Side-chain swaps in a minibinder for an SCP2 domain-containing protein

The surface this binder covers combines a short helix, neighbouring strands and the loops between them, with nonpolar side chains lying among charged ones. It belongs to an SCP2 domain-containing protein from Lipomycetaceae. The binder is a 65-residue helical miniprotein that meets it mainly through helices 1 and 3.

Target sequence: MQSPYASKRQNDDRKPLTSSILFPEILKRFKENPTAAGSLLGLFIFSILRRGKITDEWSLLFSARNKAPEVHHQAVPLLSQKARKLPIVVIELEDRDLVKYITGGLTGLKGVTSGKIKIAGDVDLALRLEDTFVNAGGVEQTLEFLRRRQSKL

Starting binder: MTEEQAEASDAFFELLDTHRRLRQSTDPEERRRLKERMIAIFEEYGPYATPDQLAVYKHLLERMD

Predicted complex (target, then binder):
């Protein structure tokens, strides 16, 4: 019989991404208040970085006025038919900056000029998303949720 | 939307997936095939891409390495 020795992984980056908590909460808030989506129509692809390396991908698909978006995790190939006629934008940023972007603390303009955010595609679409989050009111509830989760972590 | 535009849209989503696979791959031969596939998609379907798709094409092609 052999005695196993546990491997030590003290510097392993296993901390959960904020995006994995945030995007499901965003979906929940829009489902509770679908008209907050307003007239926004388009596909938003978030490329999530950790220390400069893409580590995850989330998508918001707004395909009907005044309806909650679809929220998809790493499922872009499955969206081709649904998004075929919609404008598209890729938003690339560090996971730690995502809350600031969604809440208006880091605008797309400031993010691009500072190098914190890269936006490719329909830039005007990205600006409308920022306004949609700010105007929805649900951002305050999302911030409280994340604040409580971060204080427990 | 024309049939060419619909095909180009499908190809664009394939390019997005191909780029994701490239960034995840450590196999040099697989990386070479994926880079070649991205270039082939752009060369064939880029002329039919919408302006926002074209901007994303250029963004991703600059990040193949």

Every structure here is predicted, and every binding outcome is computed from those structures, not measured. Each variant carries one or more swaps in the binder and is compared with the parent, the best design up to that point.

1. What does D52T do in helix 3? Predicted affinity falls. The binder's Asp52 hydrogen-bonds to the backbone of target Ile88 and rests against target Gly121 and Asp122. Threonine removes a like charge beside Asp122, but its branched side chain may fit this spot poorly. The variant has no reliably modelled pose, so the cause is uncertain.

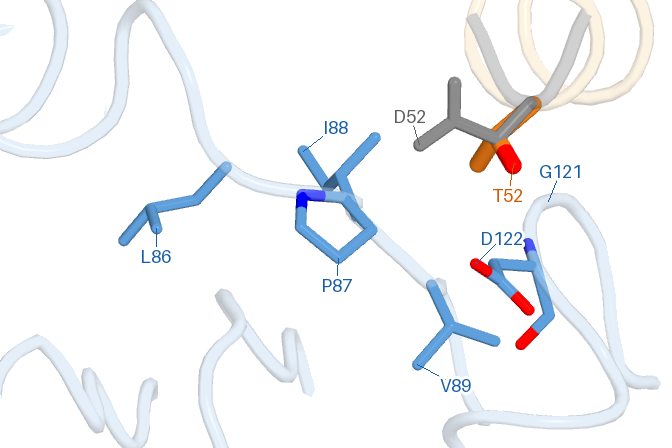
D52T near target Ile88, Gly121 and Asp122, with the variant laid onto the parent's pose, the old side chain gray, the new one orange and target residues blue. Here and below, any dashes link polar atoms that lie close in one sampled model; the discussion ignores those that don't recur across predictions.

2. How do L16V and V56E fare together? Predicted affinity falls sharply. In the parent, Leu16 lies against target Ile45 and Val76, and Val56 against target Val90. Shortening one nonpolar side chain and charging the other could each spoil that packing, but no dependable pose emerges and their effects cannot be separated.

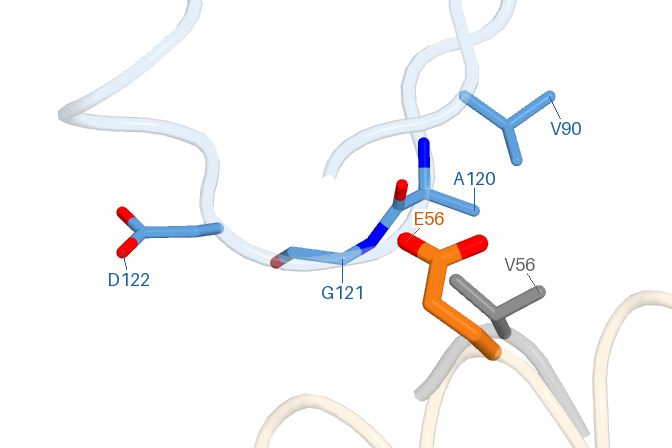
V56E near target Val90 and Ala120, with the variant laid onto the parent's pose.

3. What follows from H59K, further along helix 3? There is a large fall in predicted affinity. The binder's His59 sits against target Ala120. Lysine replaces a compact ring with a flexible, positive chain near target Lys118, which may be unfavorable, though the variant's placement is too uncertain to tell.

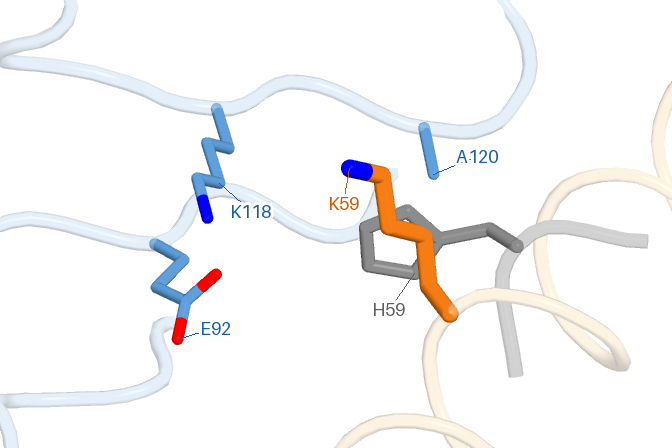
H59K with target Glu92, Lys118 and Ala120.

4. What happens with R23W and A55S? Predicted affinity rises greatly, and this variant becomes the parent. In helix 1, Arg23 touches only target Ile54, whereas Trp23 spreads across target Ile54, Thr55, Asp56, Glu57 and Gln74. In helix 3, Ala55 merely grazes the target, while Ser55 hydrogen-bonds to the backbone of target Gly121. The broad ring and the added hydroxyl could both help, and neither can be credited alone.

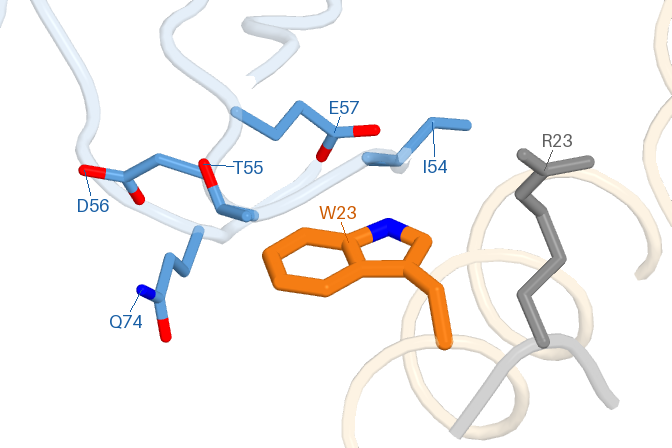
R23W with target Ile54, Thr55, Asp56, Glu57 and Gln74.

5. What comes of pairing W23M with V56W? Predicted affinity drops steeply. The binder's Met23 makes no lasting contact where tryptophan covers a wide patch, and Trp56 reaches only target Val90 and Ala120, as valine already does. The binder also shifts. Loss of the ring at 23, crowding at 56, or both may be responsible.

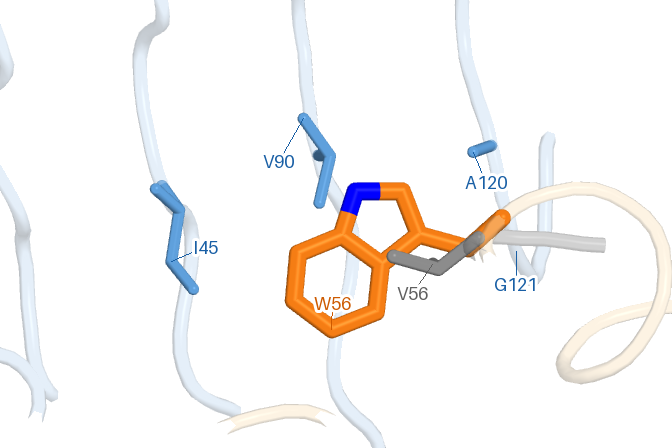
V56W with target Ile45, Val90, Ala120 and Gly121.

6. How does the binder respond to R20A in helix 1? Predicted affinity falls a long way. The binder's Arg20 lies against target Gln74, which Ala20 engages through a backbone hydrogen bond instead. The pose changes, breaking the salt bridge from binder Asp10 to target Arg84 and parting binder Phe12 from target Ile88. Arginine seems to help hold the helix in position.

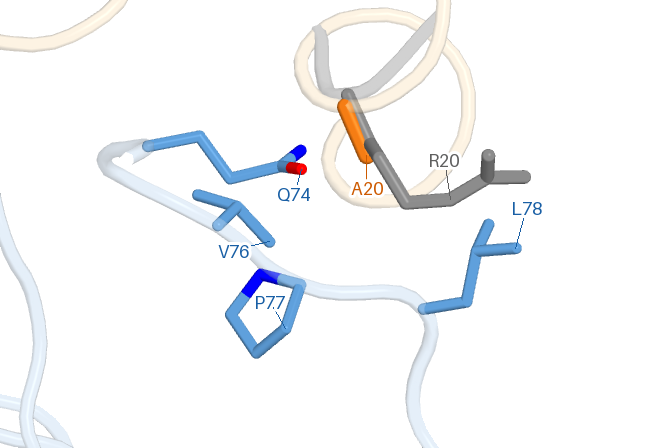
R20A near target Gln74, Val76 and Pro77, with the old binder laid onto the new pose.

7. What about D52P? Predicted affinity declines. The binder's Pro52 keeps contact with target Gly121 but loses target Asp122. As with threonine, removing the like charge brings no net benefit, which suggests that aspartate's shape or polarity matters more here than the repulsion.

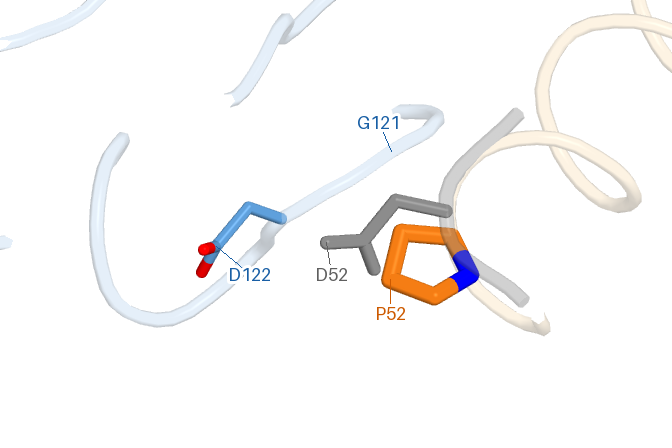
D52P with target Gly121 and Asp122.

8. What does reversing a charge with R20E do? The result is a steep fall in predicted affinity. The binder's Glu20 still touches target Gln74 and adds a hydrogen bond to the backbone of target Ala75, but it brings a negative charge close to target Glu57. Binder Phe13 also loses target Leu43 and Val76. Repulsion may contribute, although alanine's result suggests that losing arginine is costly in itself.

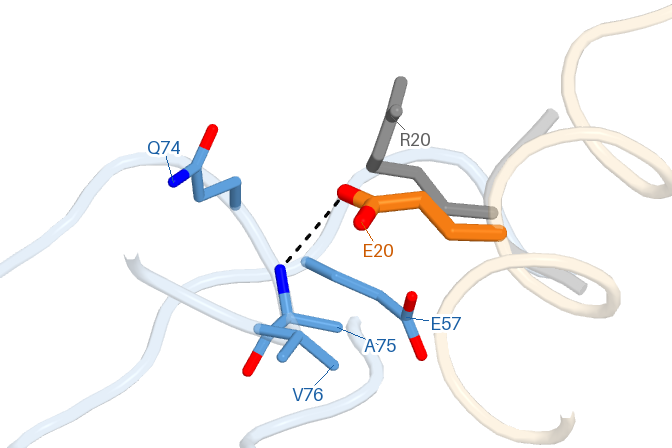
R20E with target Glu57, Gln74, Ala75 and Val76.

9. How does S9T, early in helix 1, compare with the parent? Predicted affinity is essentially unchanged, and the parent stays. Serine and threonine both just brush target Arg84, so the extra methyl group apparently has little to act on.

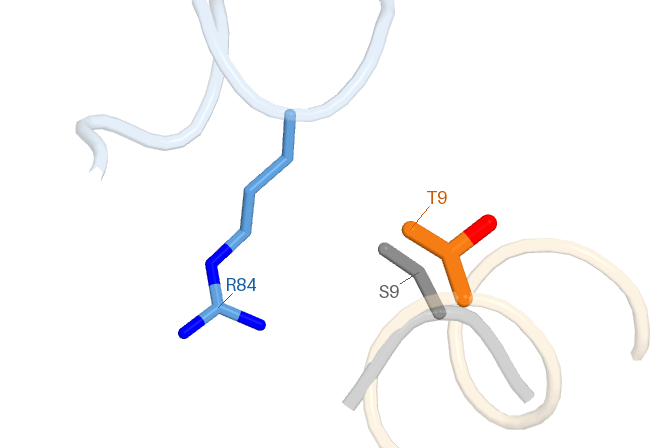
S9T with target Arg84.

10. What is the effect of F13E, a turn further along? Predicted affinity falls heavily. The binder's Phe13 nestles against target Leu43, Val76, Leu79 and Arg84. Glu13 gives up the nonpolar partners and forms salt bridges with target Arg84 and Lys85, while the binder moves and its Asp10 loses its own bridge to Arg84. The new charge pairs appear to be a poor substitute for the ring's packing.

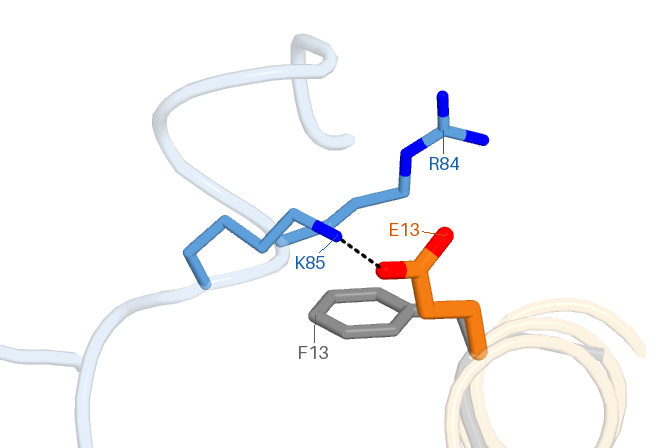
F13E with target Arg84 and Lys85, with the old binder laid onto the new pose.

11. And H19F, in the same helix? Predicted affinity goes down. The binder's His19 scarcely reaches target Ile54, whereas Phe19 settles against target Val76. The binder repositions, separating its Phe12 from target Ile88 and its Phe13 from target Leu43. The new nonpolar contact probably comes at the expense of established ones.

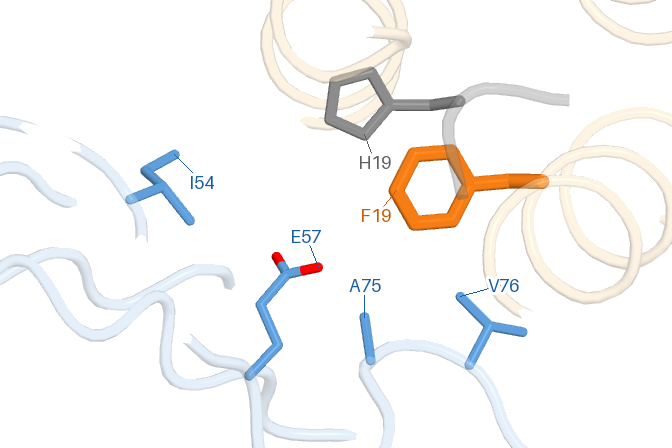
H19F with target Ile54, Glu57, Ala75 and Val76.

12. What do M1R and Q24W do in combination? They bring a large fall in predicted affinity. At the binder's N-terminus, Met1 leans on target Lys85, while Arg1 finds no stable partner. Trp24 trades glutamine's hydrogen bond to target Gln74 for packing, and neighbouring Trp23 loses touch with that residue. Either swap could account for the result.

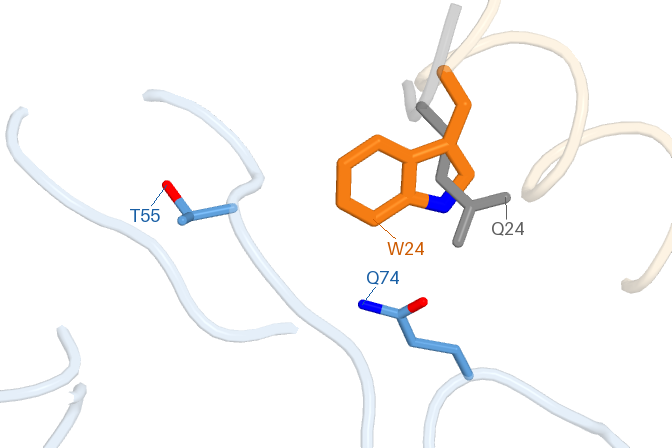
Q24W with target Thr55 and Gln74.

13. How does a variant with D10A and R63H fare? Its predicted affinity is far lower. Binder Ala10 cannot keep aspartate's salt bridge to target Arg84. In helix 3, His63 still touches target Ile54, hydrogen-bonds to target Glu92 and gains a backbone hydrogen bond with target Lys8, but it lacks arginine's salt bridge to Glu92 and bond to the target's Gly52 backbone. Losing charge pairs at both ends of the interface is a plausible cause, with each swap's share unknown.

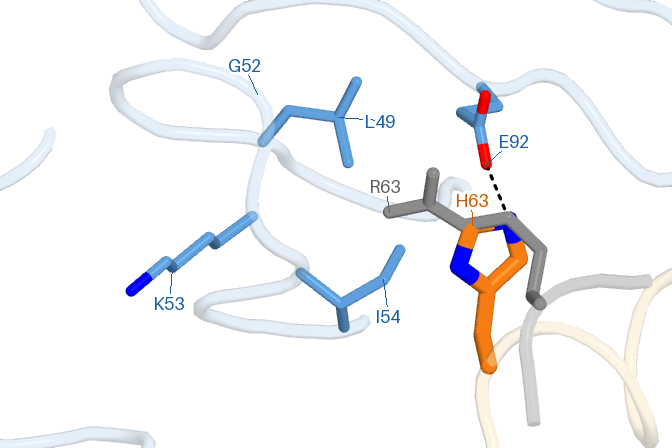
R63H with target Gly52, Ile54 and Glu92.

14. What does Q53R change in helix 3? Predicted affinity rises, making this variant the new parent. The binder's Gln53 has no consistent contact, whereas Arg53 lies along target Ile88 and hydrogen-bonds to the backbones of target Ala83 and Arg84. Arginine's length and hydrogen-bond donors seem well suited to the carbonyls at the end of this target helix. Binder Asp10 also gains a hydrogen bond to target Ser80.

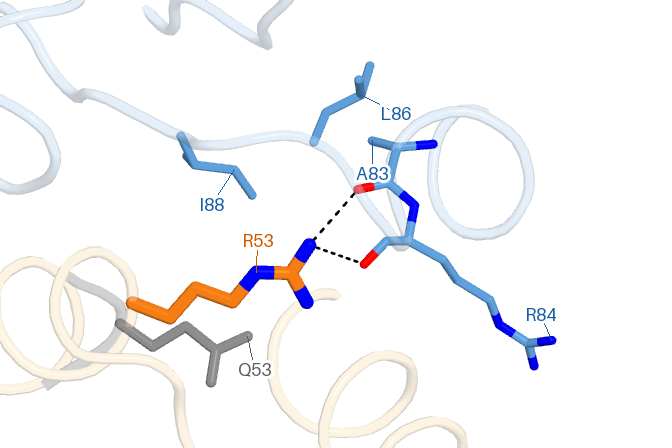
Q53R with target Ala83, Arg84, Leu86 and Ile88.

15. What happens with A6F, near the start of helix 1? Predicted affinity holds about level, so the swap is not kept. The binder's Ala6 hardly meets target Arg84, while Phe6 rests against it. Covering more of this flexible, probably exposed side chain seems to add little.

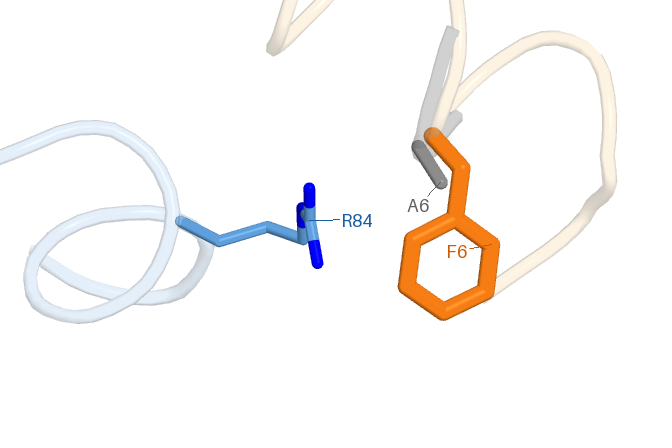
A6F with target Arg84.

16. How does R53I compare? Predicted affinity falls markedly. Binder Ile53 still contacts target Ile88, but it cannot donate side-chain hydrogen bonds to the target's Ala83 and Arg84 backbones. Binder Met1 and Asp10 lose contacts too. Together with the glutamine comparison, this suggests that arginine's value lies in reaching the backbone, beyond simply covering Ile88.

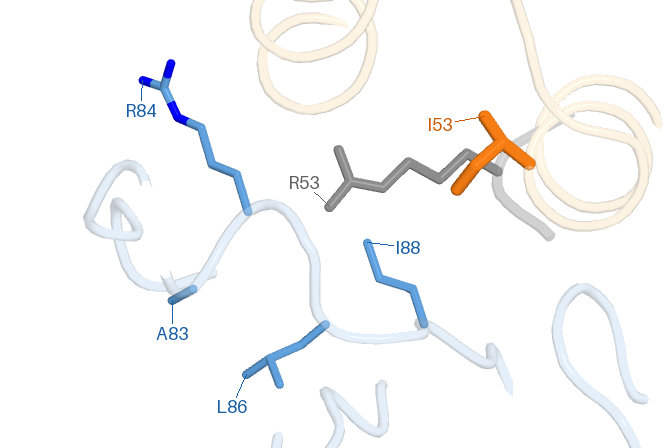
R53I with target Ala83, Arg84, Leu86 and Ile88.

17. What results from F13L? A steep drop in predicted affinity follows. In this parent, Phe13 contacts target Leu43, Val76, Leu79, Ser80, Ala83 and Ile88, of which Leu13 keeps only Ser80. Leucine is nonpolar too, so the site appears to need the ring's size and shape as well as its hydrophobicity.

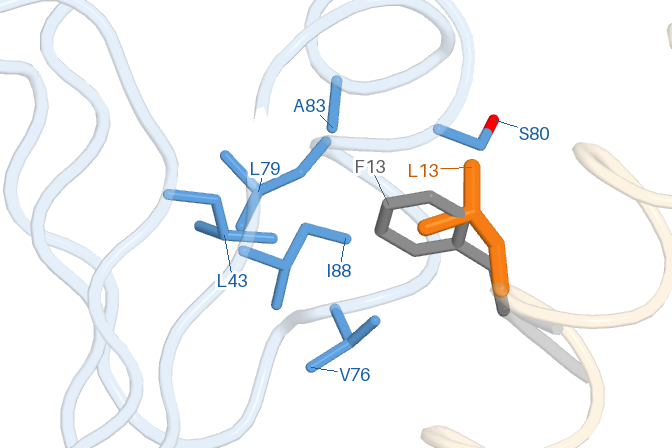
F13L with target Leu43, Val76, Leu79, Ser80, Ala83 and Ile88.

18. What do F13R and R20Y do together? Predicted affinity falls substantially. Binder Arg13 touches target Leu79 and hydrogen-bonds to its backbone, but leaves the rest of the nonpolar patch and sits near the like charge of target Arg84. Binder Tyr20 hydrogen-bonds to target Glu57 and lies against target Gln74, Ala75 and Val76, in a shifted pose. The outcome agrees with the other swaps at both positions, though it cannot be assigned to either one.

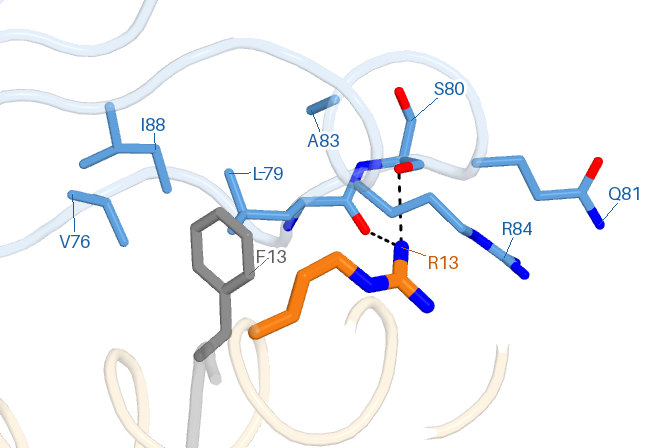
F13R with target Val76, Leu79, Ser80, Arg84 and Ile88.

The best design overall is variant 14, which carries R23W, A55S and Q53R. Its interface is modelled with confidence, and its predicted affinity is far above that of the starting binder.

Final binder: MTEEQAEASDAFFELLDTHRRLWQSTDPEERRRLKERMIAIFEEYGPYATPDRLSVYKHLLERMD

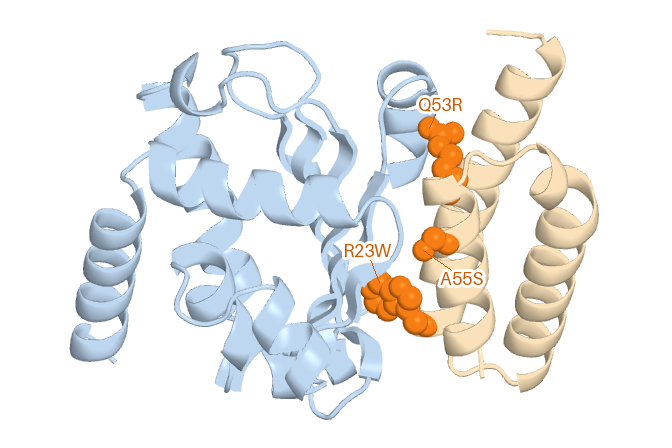
The final complex, with the target pale blue, the binder pale orange and the side chains that differ from the start as orange spheres.

The predictions favor a nonpolar centre built on binder Phe13, whose ring fills the patch around target Leu43, Val76, Leu79 and Ile88. Binder Phe12, Leu16 and Val56 extend that packing. They also favor the broad ring of Trp23 over the target's Ile54 strand together with the small hydroxyl of Ser55 at the target's Gly121 backbone, a pair assessed only jointly.

Around this centre, the favored side chains are a long hydrogen-bond donor at binder position 53, reaching the target's Ala83 and Arg84 backbones, along with arginine at 20, aspartate at 52 and histidine at 59. The salt bridges from binder Asp10 to target Arg84 and from binder Arg63 to target Glu92 look worth keeping, as does the hydrogen bond from binder Gln24 to target Gln74, though all were altered only in paired swaps. Binder positions 6 and 9 tolerate the swaps tried.

The predictions argue against a smaller or charged side chain at binder position 13, a tiny or acidic one at 20, and a purely nonpolar one at 53. They also caution against new contacts, such as those of binder Phe19, that come with displacement of the existing packing.